# Designing a minibinder for an SsgA family regulator

The target is an SsgA family sporulation and cell division regulator from Actinomycetes, or possibly one domain of it.

Target sequence: MEAEYYSAVSEDGDRIEDPSEDALFMMIGDLDGTDNTFLAVRPAGGASGWSVSVTLLDGGRFEVVRRDTARDEHEVTVSASPNDIARELTIWLAARDTGAR

The site is a face of strands and loops. On it, the target's F38, A40 and V65 offer nonpolar surface among the charged E11, R15, R42, E63 and R67.

The starting design, an 85-residue minibinder, is the current lead as we begin: SNYNWEAPIIHAVKIPKGLKALVWLKIGEEEFDIFIVLSKKGELDGVEVDDKLSEKSKRMILEVVEDNIEEIASMIIEYFYEINQ

Computed backbone of the complex, before any changes:
């Protein structure tokens, strides 16, 4: 089944099409320091110009990189809270679909 | 490989197993955001490429990265130490 909006793929190959906030939370919680250290979120086919990564750092915090070339955005934030990351990412990702200006 | 390419490093961060970089790979007229993981020894450990790309594009990206990994890894490492001093 193809994604309608975006897909998330973790380094270990786990893949969720159009992930919910809870699914993103689960994927972030599954990150580890060996074989599954980051996940990427990318637009559905035909959409372009943005990407997200969430990366587990030493010490158990997460780095979130949001890049959107169409809007000249490149933001790096660090958070210890998978819940906060999943919530904030869901809001950010929803804004990609609308072309909010 | 014979491709005309550039690989500006957009972001790099230390992870437990090495370094992870966001690379703006330009091949001819095409551009791709890819993620590259280097081991602690600076060797290629993985490349994440958008799986929605055509198989031709994915092969082209991997060929360029693998054929030029010593140069690309050096750029990632130099970028990382320059911005994180």
């Amino acid at each position: 089944m193809e994604a309608e909006y975006y897909s998330a793929v973790s380094e270990d190959g786990d893949r969720i099409e159009d992930p919910s906030e809870d699914a993103l939370f689960m994927m972030i919680g599954d990150l580890d320091g060996t074989d599954n250290t980051f996940l990427a979120v990318r637009p559905a086919g035909g959409a372009s110009g943005w990407s997200v990564s969430v990366t587990l750092l030493d010490g158990g915090r997460f780095e979130v990189v949001r890049r959107d070339t169409a809007r000249d955005e490149h933001e790096v934030t660090v958070s210890a809270s998978p819940n906060d990351i999943a919530r904030e990412l869901t809001i950010w990702l929803a804004a990609r679909d609308t072309g909010a200006r | 490989s014979n491709y005309n390419w550039e690989a500006p490093i957009i972001h790099a961060v230390k992870i437990p197993k090495g370094l992870k970089a966001l690379v703006w790979l330009k091949i001819g007229e095409e551009e791709f955001d890819i993620f590259i993981v280097l081991s602690k020894k600076g060797e290629l450990d993985g490349v994440e490429v958008d799986d929605k790309l055509s198989e031709k594009s994915k092969r082209m990206i991997l060929e360029v990265v693998e054929d030029n990994i010593e140069e690309i890894a050096s750029m990632i490492i130099e970028y990382f130490y320059e911005i994180n001093q």

All structures and outcomes here are computed, not measured, with each change judged by how a model rates the predicted interface. Each design is made from the current lead and compared with it. Residues belong to the binder unless marked as the target's.

## The strands and the loop at 15–17

Should we expect P16→D and I34→W to change binding?

Result: Yes, predicted binding is worse. Loop residue P16 rests on target G33, while I34 in strand 3 only grazes target R42. The variant has no reliable pose, so neither replacement can be singled out.

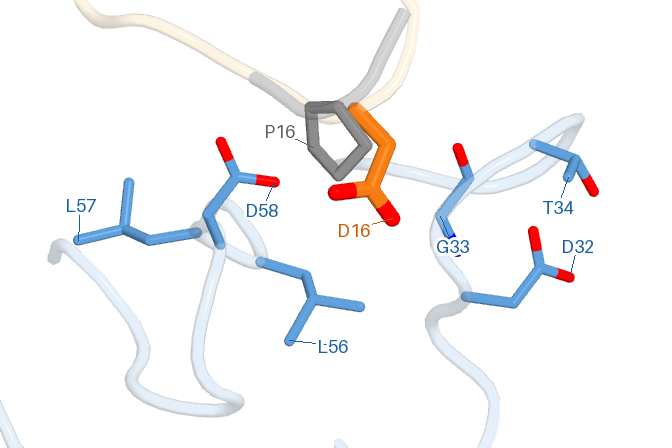
P16→D overlaid on the lead's pose near target G33 and D58, with old side chains gray, new ones orange and target residues blue. The close-ups each come from a single predicted structure, whose polar contacts are dashed; the discussion ignores those that don't recur across predictions.

Is the variant with V13→L and D33→W predicted to bind better?

Result: No, far worse. V13 in strand 1 touches target E63. D33 in strand 3 has a salt bridge to target R67 and a backbone hydrogen bond to target R42. Tryptophan cannot form that bridge, which may help explain why no dependable complex emerges.

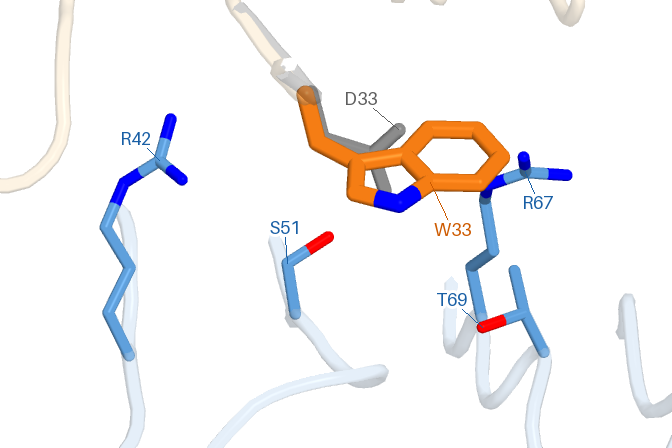
D33→W overlaid on the lead's pose near target R42, S51 and R67.

How do K17→S, V37→A, E48→F and D50→S affect affinity?

Result: Predicted affinity falls sharply, and the pose is uncertain. Loop residue K17 pairs with target E11, and E48 in strand 4 with target R42. V37 in strand 3 covers target F38, and loop residue D50 leans on target R42. Giving up two salt bridges and trimming the packing is probably too costly.

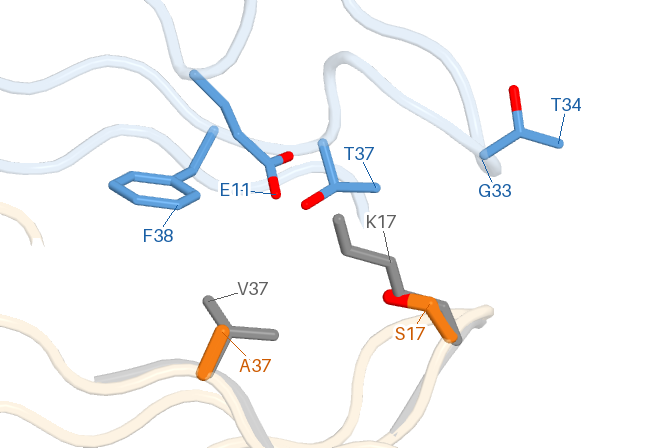
K17→S and V37→A overlaid on the lead's pose near target E11 and F38.

Do H11→N, L22→F, F35→L and E48→D leave binding intact?

Result: No, predicted binding is badly impaired, with no trustworthy pose. H11 in strand 1 hydrogen-bonds to target E63, and F35 in strand 3 lies across target F38, A40 and S53. Smaller side chains there and at 48 may fall short. L22 in strand 2 has little contact to lose.

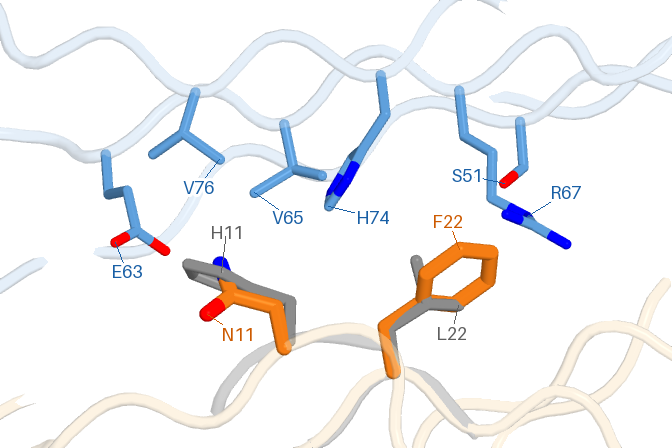
H11→N and L22→F overlaid on the lead's pose near target E63, V65 and R67.

Would H11→F, K14→R, L22→M and D33→N disrupt binding?

Result: Yes, severely, in the model, which cannot place the binder with confidence. K14 in strand 1 only skims the target, like L22. The likelier costs are H11's hydrogen bond and D33's salt bridge, which phenylalanine and asparagine cannot preserve.

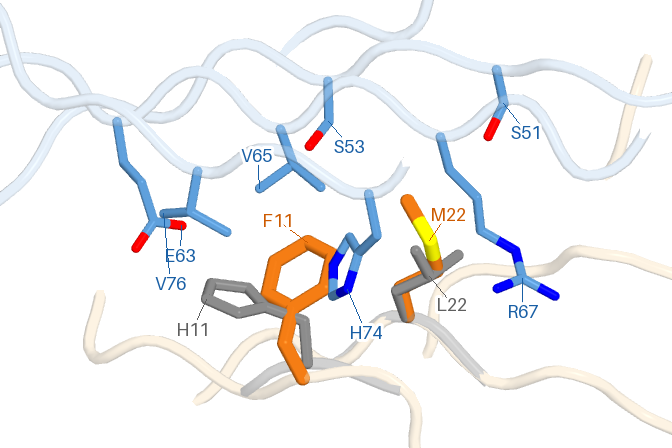
H11→F and L22→M overlaid on the lead's pose near target E63, V65 and R67.

## Strand 2 and the loops

K20→L, L22→Q, K52→D and I83→R: good or bad for binding?

Result: Good, as predicted affinity rises, and this becomes the current lead. In strand 2, L20 gives up lysine's hydrogen bonds but still packs against target F38 and T55, and Q22 gains a hydrogen bond to target S51.

In the loop, K52 sits near target R15, like charge against like. D52 instead forms a salt bridge there, taking over from D51, and hydrogen-bonds to the backbone of target G45. Helix position 83 makes no lasting contact either way. The charge reversal is a plausible contributor, but all four replacements arrive together.

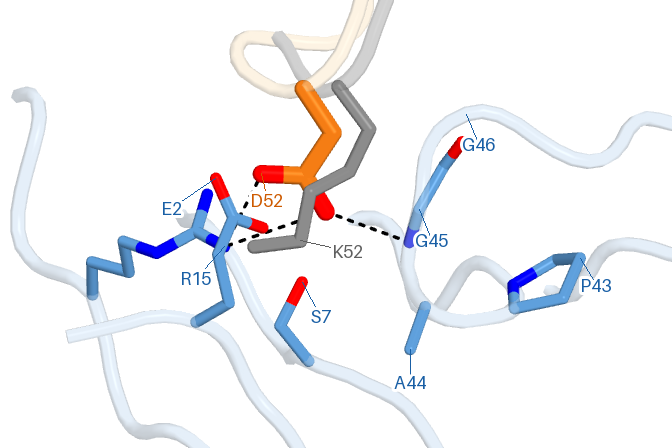
K52→D near target R15 and G45.

Should we expect P16→V and E48→F to change binding?

Result: Yes, predicted binding is much worse, with no reliable pose. P16 now touches target G33 and D58, and valine lacks the ring that may hold this loop in shape. Phenylalanine also removes E48's bridge to target R42.

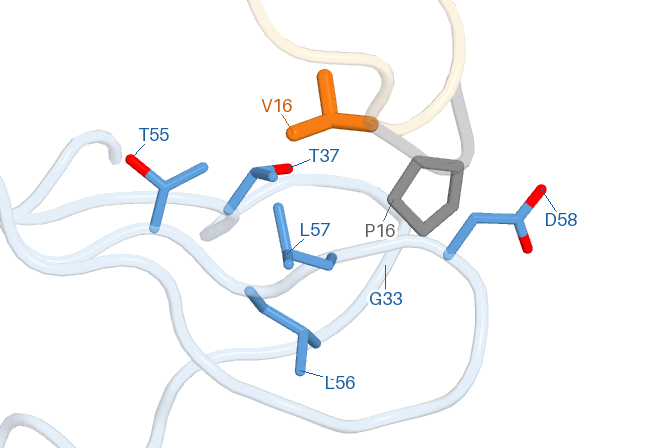
P16→V overlaid on the lead's pose near target G33 and D58.

Is the variant with L20→I and D33→S predicted to bind better?

Result: No, far worse. I20 keeps target F38 but loses target T55. S33 keeps the backbone bond to target R42 but loses the hydrogen bond D33 now makes to target S51. Side-chain shape and reach seem to matter, though the two effects cannot be separated.

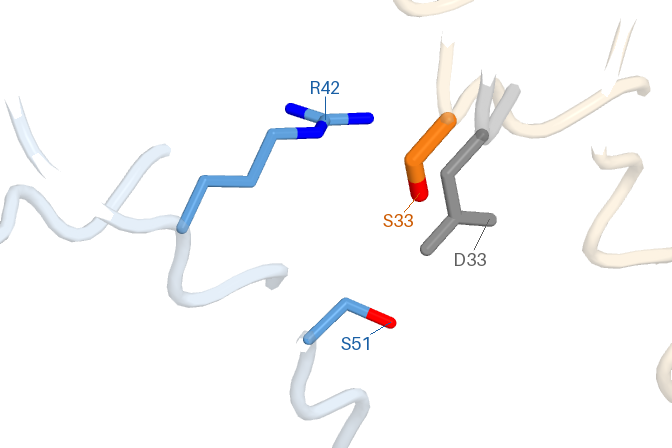
D33→S near target R42 and S51.

How do P16→L, V49→F, D52→Q and L53→S affect affinity?

Result: Predicted affinity drops steeply. Neutral Q52 hydrogen-bonds to the target backbone at G45 and G46 but loses the bridge to target R15, which returns to D51. In the same loop, S53 loses leucine's contact with target G46, and position 49 stays marginal. L16 keeps target G33 but not D58. These losses may add up.

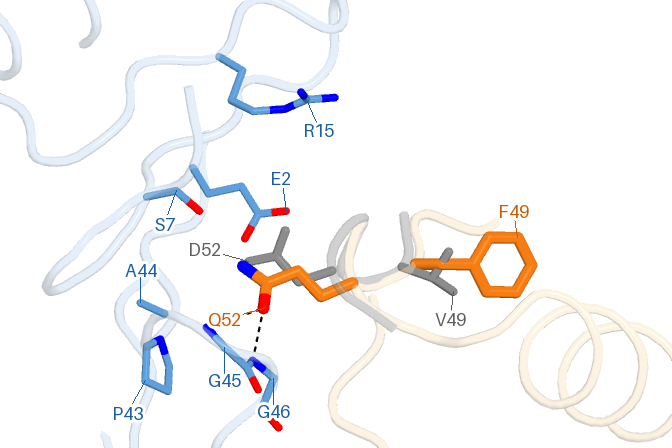
D52→Q and V49→F near target R15, G45 and G46.

Do I10→T, K17→Y, E48→D and D52→R leave binding intact?

Result: No, predicted binding is far weaker and the pose doubtful. Threonine offers less nonpolar surface than I10, which meets target R67 and H74 from strand 1. Tyrosine drops K17's charge, aspartate shortens the reach at 48, and R52 presumably repels target R15.

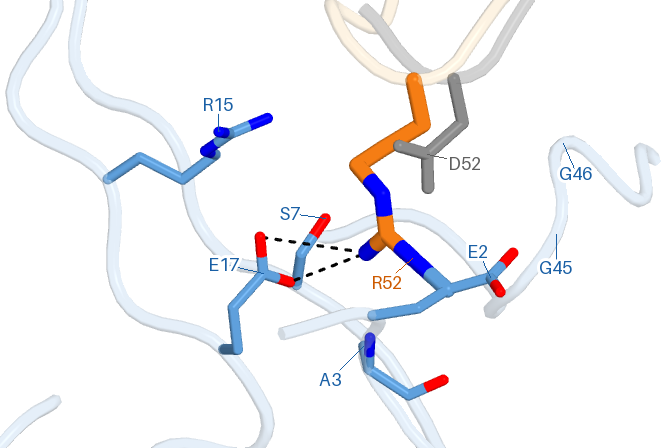
D52→R near target R15 and G45.

## The rim of the site

Would P16→I and E31→Q disrupt binding?

Result: Yes, the model predicts a large loss and finds no convincing pose. E31 in strand 3 merely brushes target S48, so suspicion falls on losing the proline against target G33 and D58.

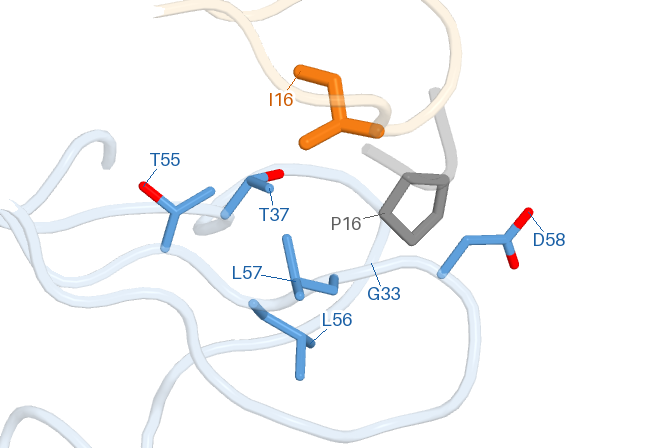
P16→I overlaid on the lead's pose near target G33 and D58.

I15→V, K17→P, E31→Q and E48→P: good or bad for binding?

Result: Bad, with predicted affinity far lower and no secure pose. Valine shortens loop residue I15, which rests on target T37. The prolines remove the bridges to target E11 and R42, and the one at 48 may distort strand 4.

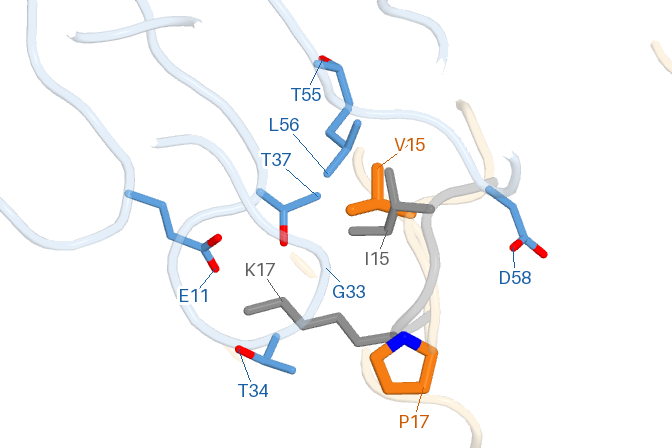
I15→V and K17→P overlaid on the lead's pose near target E11, T34 and T37.

Should we expect V13→I, K17→E, I34→A and E48→R to change binding?

Result: Yes, predicted binding is much worse, and the pose is unresolved. Two charge reversals would set E17 against target E11 and R48 against target R42. That repulsion probably matters more than resizing the nonpolar side chains at 13 and 34.

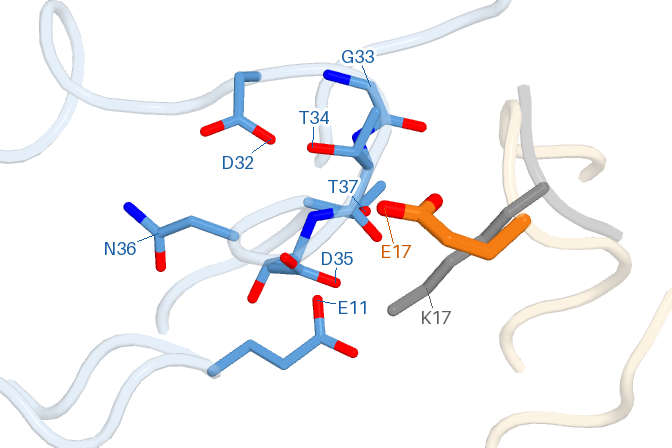
K17→E overlaid on the lead's pose near target E11 and T34.

Is the variant with H11→R and D52→N predicted to bind better?

Result: No, worse. R11 forms a salt bridge with target E63 but loses histidine's packing on target V65 and V76. N52 only grazes target R15 and G45, and Q22 loses its bond to target S51. The new bridge, even with D51 pairing with target R15 again, apparently does not compensate.

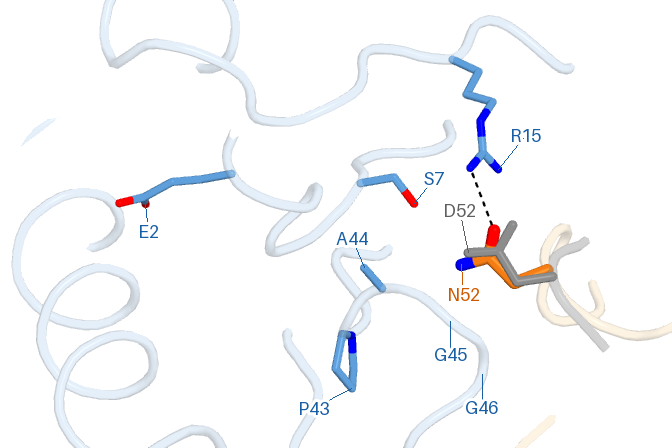
D52→N near target R15 and G45.

## Around the target's F38 and R42

How do E48→H and E70→D affect affinity?

Result: Predicted affinity increases greatly, and this becomes the current lead. H48 gives up the bridge to target R42, keeps target F38 and adds packing against target E11. D51 joins D52 at target R15, while I10 loses its contacts.

Helix position 70 has no steady contact before or after, so histidine is the likelier cause. Its compact, polar ring may suit a spot between aromatic and acidic neighbors. Earlier replacements at 48 all came with other changes, so their losses cannot be assigned to this position.

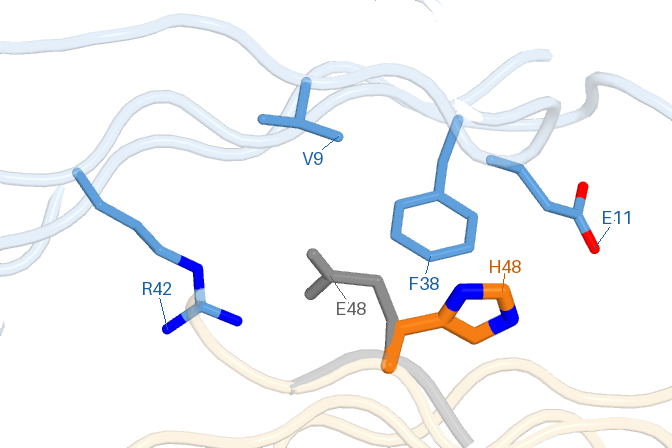
E48→H near target E11, F38 and R42.

Do I15→K, E31→R, F35→Y and L53→F leave binding intact?

Result: No, predicted binding suffers heavily, with no credible pose. Tyrosine adds a hydroxyl where F35 fits against target F38, A40, R42 and S53, perhaps crowding it. The packing of I15 on target T37 and L53 on target G46 may also suffer, while position 31 has little contact at stake.

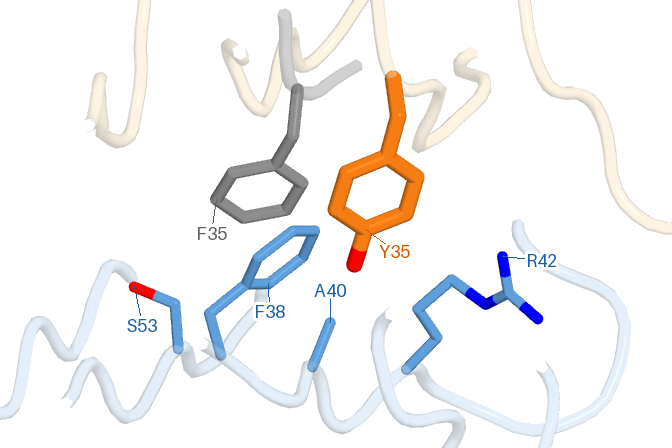
F35→Y near target F38, A40, R42 and S53.

Would I34→P and E82→K disrupt binding?

Result: Yes, predicted binding is far weaker. Position 34 still only grazes target R42, and helix position 82 makes no steady contact. Proline may instead distort strand 3. Elsewhere, D33 gains a bridge to target R42 and W24 reaches target T69, but I15, P16 and W24 lose target T37, L57 and S48, respectively.

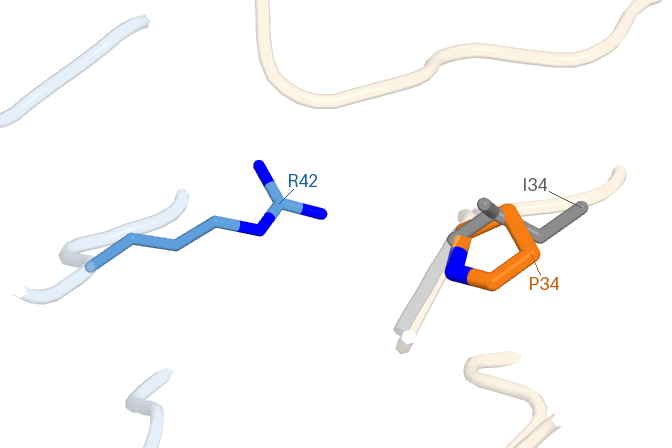
I34→P beside target R42.

## What this target wants

The best design overall carries K20→L, L22→Q, E48→H, K52→D, E70→D and I83→R. It is predicted to bind far better than the start, with a confidently modelled interface.

Final sequence: SNYNWEAPIIHAVKIPKGLLAQVWLKIGEEEFDIFIVLSKKGELDGVHVDDDLSEKSKRMILEVVEDNIDEIASMIIEYFYERNQ

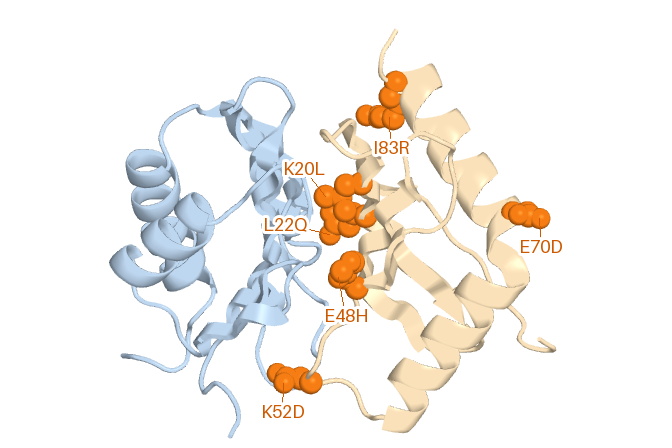
The final complex, with the target pale blue, the binder pale orange and side chains that differ from the start as orange spheres.

The predictions favor nonpolar F35 and L20 around the target's F38, with histidine at 48 beside them. They favor polar partners nearby: D33 for target S51 and R67, Q22 for target S51, and H11, which both bonds to target E63 and packs on target V65 and V76. In the loops, they favor a positive charge at 17 for target E11, aspartates at 51 and 52 for target R15, and close packing from I15, P16 and L53.

They disfavor a neutral or positive side chain at 52, replacing P16, K17 or D33, and putting proline in strands 3 or 4. Every design combines several replacements, so these single-position preferences remain inferences.